# Design review: a minibinder for dTDP-4-dehydrorhamnose 3,5-epimerase

Target, a bacterial dTDP-4-dehydrorhamnose 3,5-epimerase: MDVIALDIPEVKIITPRRFSDDRGFFSESYNARAFKAAGVEVDFVQDNHSYSARKGTVRGLHFQAPPHAQSKLVRVLRGSIIDVAVDARKASPTFGKWVKAELSAENGKQIFVPKGFLHGFLTLEPDTEVAYKVDAFYDGASDGSVKWNDPDLAIDWGVDDDEASLSDKDAKAQSWRDFKSPF

Starting binder, 70 residues: QNFFSLAGLSSAERAEIRRILSEMLRAVMDLRKELKAQKISSPADEQRRQEILEFLKGIKRELQALIREL

Computed backbone of the complex, before any changes:
Amino acid sequence: MDVIALDIPEVKIITPRRFSDDRGFFSESYNARAFKAAGVEVDFVQDNHSYSARKGTVRGLHFQAPPHAQSKLVRVLRGSIIDVAVDARKASPTFGKWVKAELSAENGKQIFVPKGFLHGFLTLEPDTEVAYKVDAFYDGASDGSVKWNDPDLAIDWGVDDDEASLSDKDAKAQSWRDFKSPF
Amino acid sequence: QNFFSLAGLSSAERAEIRRILSEMLRAVMDLRKELKAQKISSPADEQRRQEILEFLKGIKRELQALIREL
């Protein structure tokens, strides 16, 4: 199992081993002991699954405020995404900075996004399926968002704004400048 | 013309330049959106629009890279 820290090292890329034969492969996509040894020491309580029909679907940038803050472990079941994490911890030396990674069903990479980060992804293929684990239950009152293409964040998603498809909620999310981080 | 190294800037100067670059990025994004929405019927004008959009896309990319470094 490979573990790589990104430029904001609290965000990790984890690639579980795959055991291949003529039928395909087997992989322990999550193993609490192995992931704890890799620095993912959280108690996941909820699994989420999304399907996005169109290439260029953007979901994010999302968070839940304390006491319902979420760490996320994200993987791709079909297709591929650019996954982005934004450091929203006010005392952090990397506050307002971001990291990204390409995750796909083919590369088997997973991203661990700790509490205190905004999270979003952009689909690179049609019919993309994403599964992710969280360590806190959904809480609608704590749910919040920041605009995906905010010019102060200046995230390089690799697409023009009109190539992206978003929900009305995500498209109308607040700016980074107006965002008062709860973290 | 400004030939100063970005690495020689103070923390306050870096923050001010970042703010200016972010406003430029916002303006470029707005201009690209407005230009894409114009009604154009002339093939020559459509070709010119595409050239300007491609130029602005390059500027957008450079602004994103500079902001990331500051």
């Amino acid at each position: 199992m490979d573990v790589i820290a990104l430029d904001i090292p609290e965000v990790k890329i984890i690639t579980p081993r795959r055991f291949s034969d003529d039928r395909g492969f087997f992989s322990e996509s999550y193993n609490a002991r192995a992931f704890k040894a890799a620095g993912v020491e959280v108690d996941f309580v909820q699994d989420n699954h999304s399907y996005s029909a169109r290439k260029g679907t953007v979901r994010g940038l999302h968070f839940q405020a304390p006491p319902h803050a979420q760490s996320k472990l994200v993987r791709v079941l079909r297709g591929s995404i650019i996954d982005v994490a934004v450091d929203a911890r006010k005392a952090s030396p990397t506050f307002g900075k971001w990291v990204k990674a390409e995750l796909s069903a083919e590369n088997g990479k997973q991203i661990f996004v700790p509490k205190g980060f905004l999270h979003g992804f952009l689909t690179l293929e049609p019919d993309t399926e994403v599964a992710y684990k969280v360590d806190a239950f959904y809480d609608g009152a704590s749910d919040g968002s920041v605009k995906w293409n905010d010019p102060d964040l200046a995230i390089d998603w690799g697409v023009d704004d009109d190539e992206a498809s978003l929900s009305d909620k995500d498209a109308k999310a607040q700016s980074w400048r107006d965002f008062k981080s709860p973290f | 013309q400004n030939f100063f190294s970005l690495a020689g800037l103070s923390s306050a100067e870096r923050a001010e330049i970042r703010r200016i670059l972010s406003e430029m990025l916002r303006a470029v994004m707005d201009l690209r959106k407005e230009l894409k929405a114009q009604k154009i019927s002339s093939p020559a004008d459509e070709q010119r629009r595409q050239e300007i959009l491609e130029f602005l896309k390059g500027i957008k990319r450079e602004l994103q890279a500079l902001i990331r470094e500051l």

The site is mostly target loop, including Asn149, Pro151, Asp152 and Ala154. Around it lie the target's acidic patch (Asp160, Asp161 and Asp162), a strand bearing Lys97 and Trp98, and a helix bearing Arg177.

The binder's first helix lays Ser22, Leu25, Arg26 and Met29 along the loop, and its second adds Gln64, Ile67 and Arg68 near target Ala154 and Trp98. Binder Arg32, Lys36 and Lys60 face the acidic patch. All structures and binding outcomes here are computed, not measured. Each round applies its swaps to the current lead, the best design so far.

## The rim and the loop

Round 1 tries E23R, R68M and L70A. The predicted verdict is a large loss. Binder Glu23 forms a salt bridge with target Arg177, whereas arginine brings a like charge and finds no steady partner. Met68 rests on target Trp98 as Arg68 does, and the binder's last residue only grazes target Lys97 either way. The lost bridge is a plausible cause, though it is not isolated.

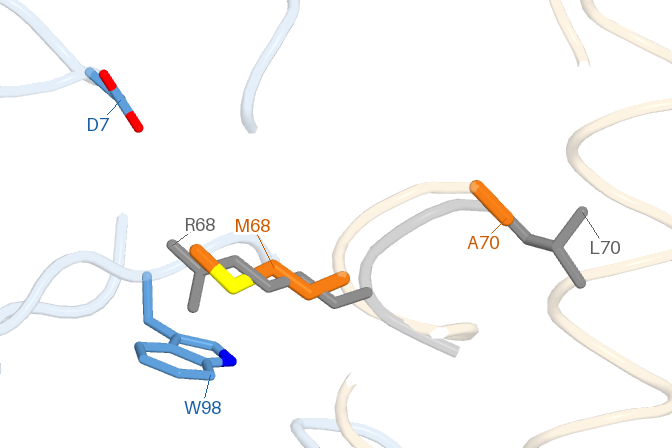
R68M and L70A near target Asp7 and Trp98, with old side chains gray, new ones orange and target residues blue. The close-ups each come from a single predicted structure, whose polar contacts are dashed; the text counts only contacts that most of the models share.

If the binder is given S22A and I67Y, as in round 2, it is expected to bind far worse. Binder Ser22 hydrogen-bonds to target Asp152 and the Pro151 backbone, while Ile67 sits against target Ala154. The variant cannot be placed with confidence. Alanine lacks the hydroxyl and tyrosine may crowd the loop, but this round cannot separate the two.

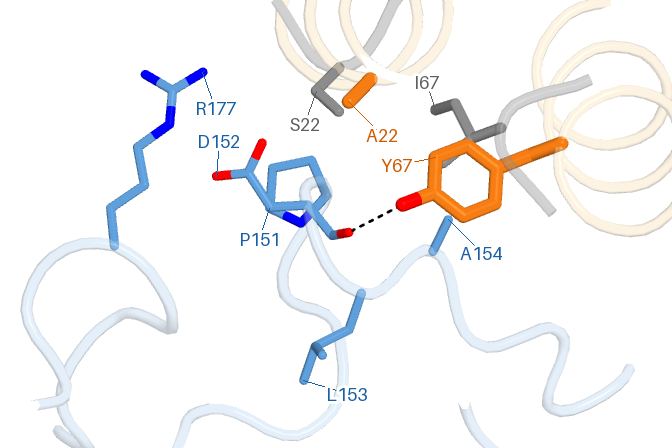
I67Y and S22A beside target Pro151, Asp152 and Ala154.

In round 3, the combination of Q47R, Q64R and R68N is a predicted gain for binding. On the second helix, Arg64 gives up glutamine's hydrogen bond to the target Ile155 backbone, stays against Ala154 and gains a salt bridge to Asp161. The shorter Asn68 keeps the contact with target Trp98 and adds hydrogen bonds to it and to the Ala154 backbone. Either swap could account for the gain, while binder position 47 has no steady contact. Elsewhere, binder Arg32 and Lys60 each gain a bridge to the acidic patch, and Leu25 leaves target Ala154. All three swaps carry forward.

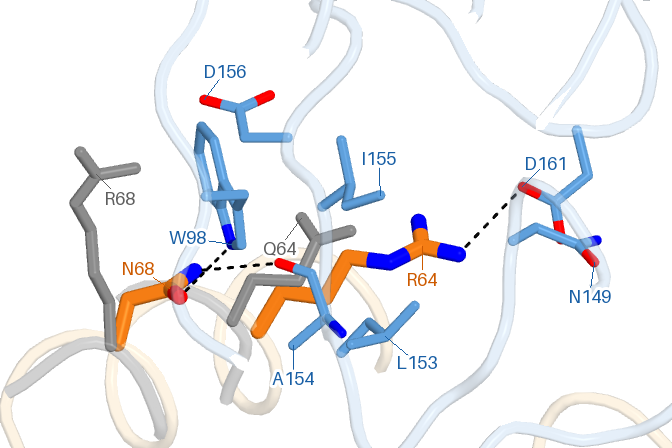
R68N and Q64R with target Trp98, Ala154, Ile155 and Asp161.

## The first helix over target Pro151

In round 4's modelled complex, the S22T, R26Q and N68G variant binds far less favorably than the current lead. Thr22 touches the loop without serine's hydrogen bonds. Binder Arg26, which in the lead lies on target Pro151 and bridges to Asp152, becomes a glutamine that hardly reaches the proline. Gly68 loses the hold on target Trp98 and Ala154, and binder Met29 also leaves the loop. The damage may well be shared.

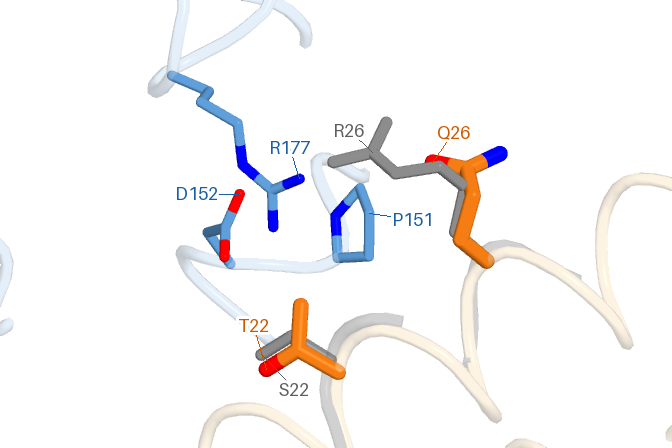
S22T and R26Q facing target Pro151, Asp152 and Arg177.

After R26I and M29I in round 5, the binder is predicted to bind much more loosely. Ile26 still covers target Pro151 but cannot pair with Asp152. Ile29 loses methionine's packing against target Asn149 and Pro151 and merely brushes Asp161. Short, branched side chains seem to lack the reach, and at 26 the charge, that this loop suits.

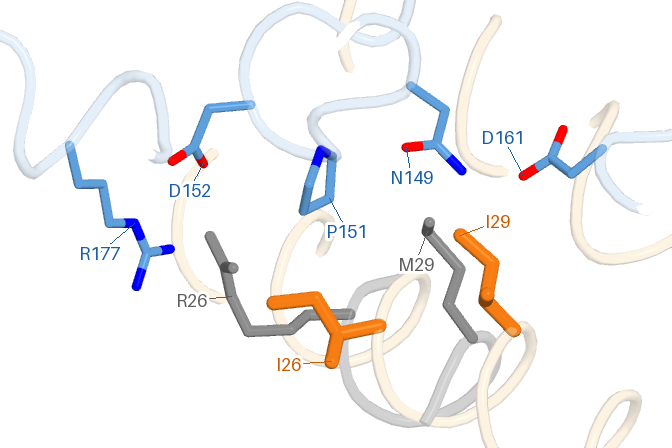
R26I and M29I with target Asn149, Pro151, Asp152 and Asp161.

## The acidic patch

Round 6 changes the binder by R19Q, R32Q and K60E. What follows is a severe predicted impairment, with no reliable bound arrangement. In the lead, binder Arg32 bridges to target Asp160 and Asp162, and binder Lys60 to Asp160 and Asp161, while Arg19 only skims target Arg177. Removing one positive charge at the patch and reversing another probably replaces attraction with repulsion.

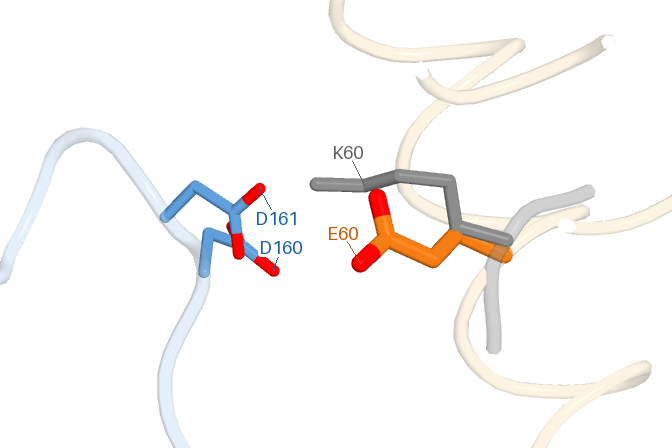
K60E opposite target Asp160 and Asp161.

## Around target Asp152 and Arg177

Round 7 tests E23K and L70F. The computed verdict is neutral. In this lead, binder Glu23 scarcely reaches target Arg177, so a lysine with no steady contact probably gives up little. Phe70, like leucine, only grazes target Lys97. Neither swap is kept.

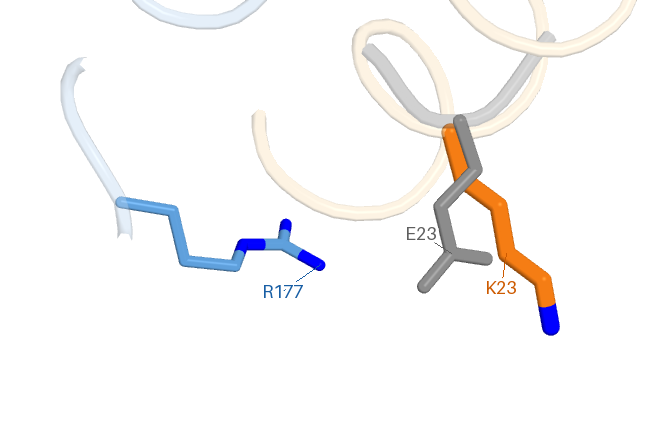
E23K near target Arg177.

Given S22E, E23D and R26Y in round 8, the binder is expected to bind far worse. No dependable pose emerges, so any explanation rests on the old contacts. Glu22 would put a longer, negative side chain next to target Asp152, just as Tyr26 removes that aspartate's positive partner.

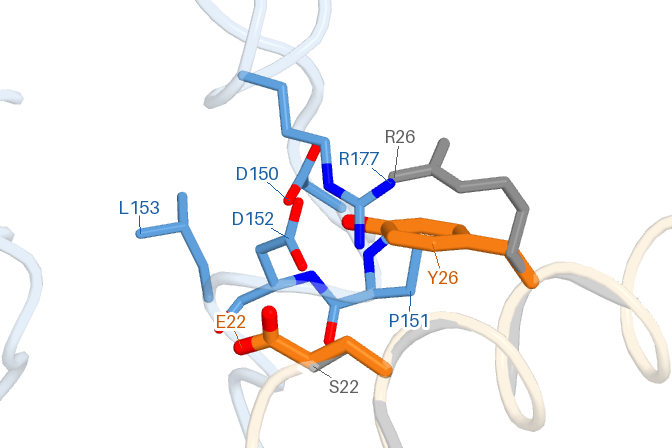
R26Y and S22E laid onto the earlier design's pose, near target Pro151, Asp152 and Arg177.

Round 9's set of S22F, R26A and N68E is a large predicted loss. Again the binder's position is uncertain. Phenylalanine may not fit where serine meets the loop, alanine cannot bridge to target Asp152, and glutamate cannot donate asparagine's hydrogen bond to the target Ala154 backbone.

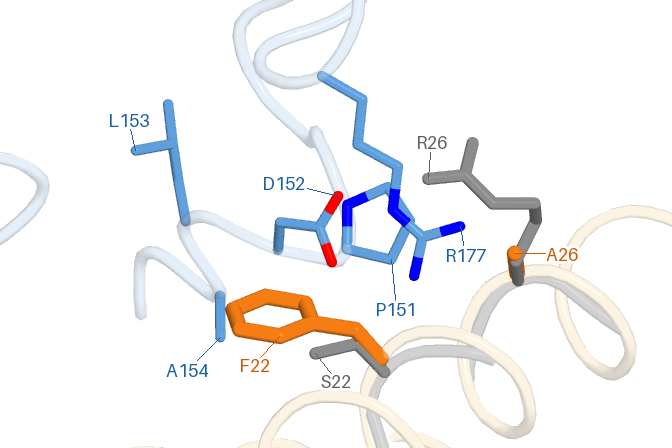
S22F and R26A overlaid on the earlier design's pose, beside target Pro151, Asp152 and Ala154.

In round 10's modelled complex, the S22A and E23D variant is predicted to bind more favorably than the current lead. Ala22 sits against target Asp152 without serine's hydrogen bonds. Asp23 forms a salt bridge with target Arg177, which also gains a backbone hydrogen bond with binder Arg19. Both swaps carry forward. Small size seems to matter more than a hydroxyl at 22, which casts suspicion on I67Y in round 2, although the background differs.

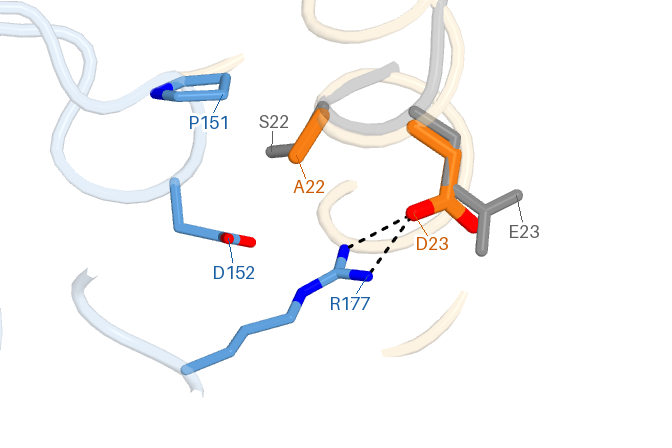
S22A and E23D with target Pro151, Asp152 and Arg177.

## The flanks of the first helix

After M29Y and K36R in round 11, the binder is predicted to bind more loosely. Tyr29 keeps methionine's contact with target Asn149, hydrogen-bonds to its backbone and also reaches Pro151 and Asp161. Arg36 retains lysine's bridge to target Asp162 and adds one to Asp160. These richer contacts do not explain the loss.

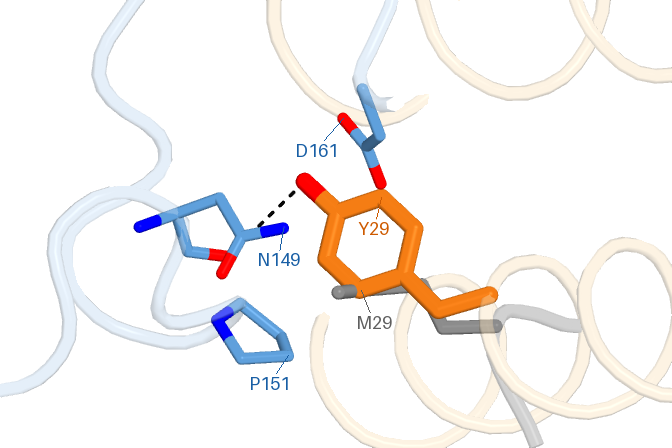
M29Y among target Asn149, Pro151 and Asp161.

Round 12 alters the binder by R18K, D30E and I40L, and no net effect on binding is predicted. Lys18, like arginine, leaves a positive charge close to target Lys97. Binder positions 30 and 40 have no lasting target contact before or after. The lead stands.

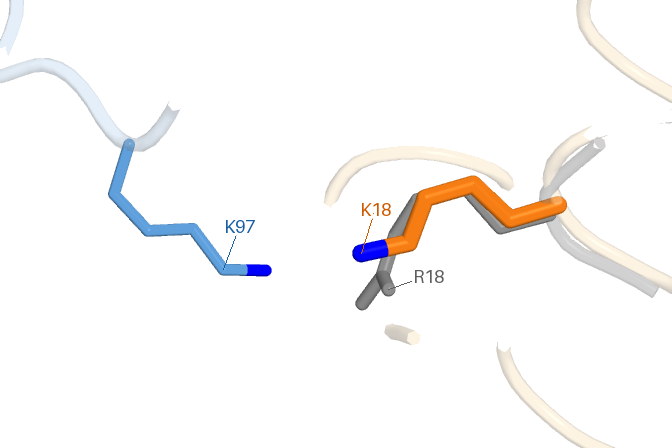
R18K beside target Lys97.

## The target strand at Lys97 and Trp98

Round 13 tries K57Y and N68M. The predicted verdict is a loss. Tyr57 drops lysine's contact with target Asp160, and Met68 touches target Trp98 without asparagine's hydrogen bonds. The salt bridges also shift: binder Lys60 and Arg64 lose target Asp161, and Arg32 loses Asp162. New bridges from binder Lys36 to target Asp160 and from Arg64 to Asp156 apparently do not compensate.

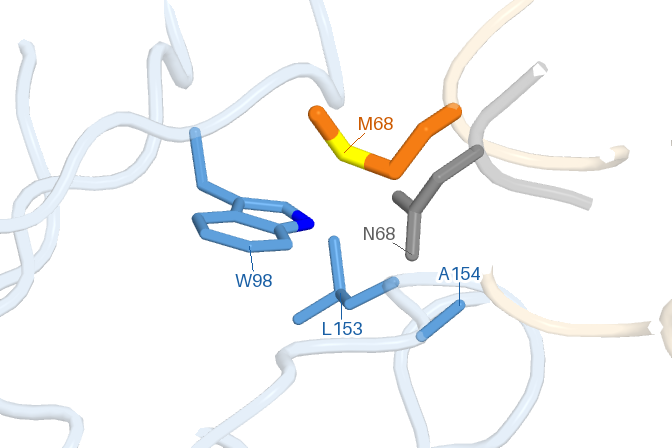
N68M with target Trp98, Leu153 and Ala154.

If the binder takes R26I, K36R and N68W, as in round 14, it is expected to bind far worse. Ile26 again forfeits the bridge to target Asp152, while Arg36 keeps the one to Asp162. Trp68 lies against target Lys97 and Trp98 and makes a backbone hydrogen bond with Lys97, but asparagine's bonds are gone. Added hydrophobic surface seems a poor substitute for these polar contacts.

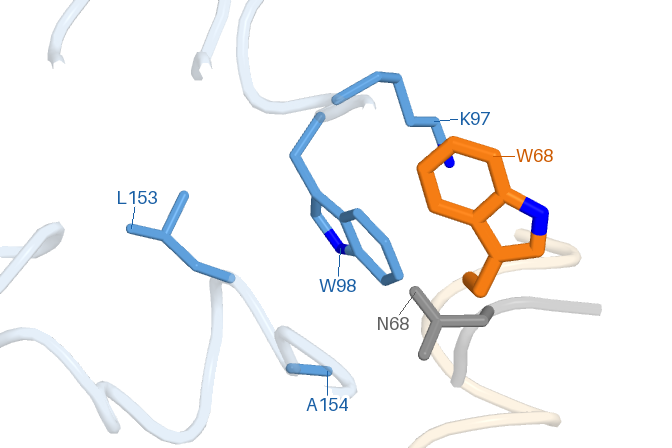
N68W beside target Lys97, Trp98 and Ala154.

In round 15, the trio of R18K, I20G and E69Q is predicted to be binding-neutral. Lys18 remains near the like-charged target Lys97, and binder positions 20 and 69 make no steady contact. Glycine can destabilize a helix, but no net cost shows here. The swaps are not kept.

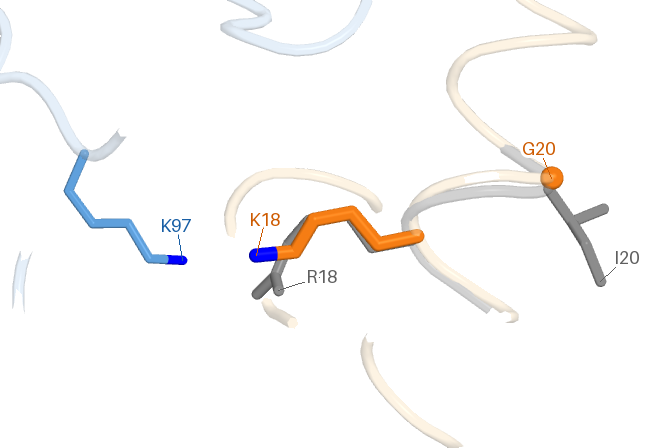
R18K and I20G with target Lys97.

In round 16's modelled complex, the R18K, A44G and E51R variant binds about as favorably as the current lead, which stays. Binder positions 44 and 51, on the second helix, do not engage the target, and lysine at 18 again preserves the charge beside target Lys97.

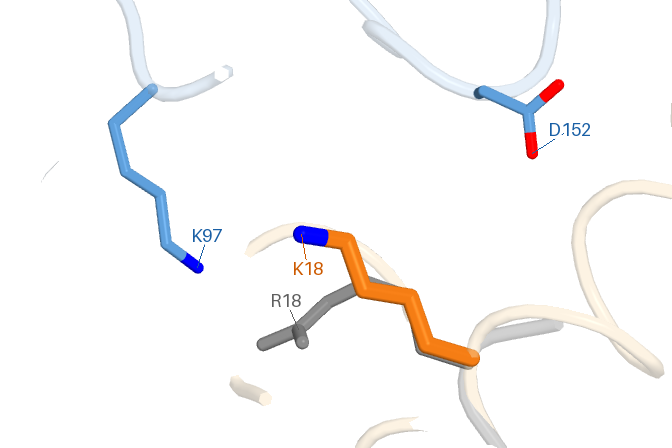
R18K near target Lys97 and Asp152.

## Between the loop and the acidic patch

After L25W, K36N and R64E in round 17, the binder is predicted to bind much more loosely. The variant has no trustworthy placement. In the lead, binder Leu25 rests on target Pro151, where tryptophan may be too large. Asn36 cannot keep the salt bridge to target Asp162, and Glu64 would face Asp161 with a like charge.

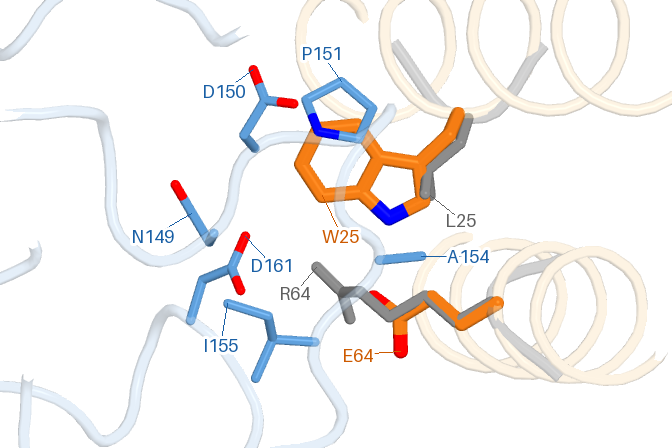
L25W and R64E laid onto the earlier design's pose, near target Pro151, Ala154 and Asp161.

## The whole interface

The best design is the one from round 10, carrying S22A, E23D, Q47R, Q64R and R68N. It is predicted to bind far better than the start, and its interface is modelled with confidence.

Final binder: QNFFSLAGLSSAERAEIRRILADMLRAVMDLRKELKAQKISSPADERRRQEILEFLKGIKRELRALINEL

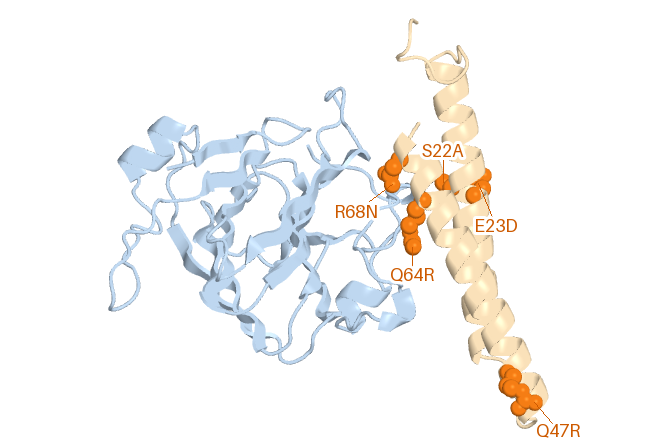
The final complex, with the target pale blue, the binder pale orange and side chains that differ from the start as orange spheres.

The predictions favor positive side chains at binder positions 32, 36, 60 and 64, facing the target's acidic patch. Along the loop, they favor a small Ala22, moderate hydrophobic residues at Leu25, Met29 and Ile67, and an Arg26 that both covers target Pro151 and pairs with Asp152. At the edges, binder Asp23 suits target Arg177, and Asn68 offers a compact amide to target Trp98 and the Ala154 backbone.

Because the swaps come in groups, these preferences are inferences. Variants fare worse in the predictions when they put acids at binder positions 22, 60 or 64, put aromatics at 22, 25, 29 or 67, or replace Arg26 or Asn68. Swaps away from the interface show little effect, and extra contacts alone do not assure better predicted binding.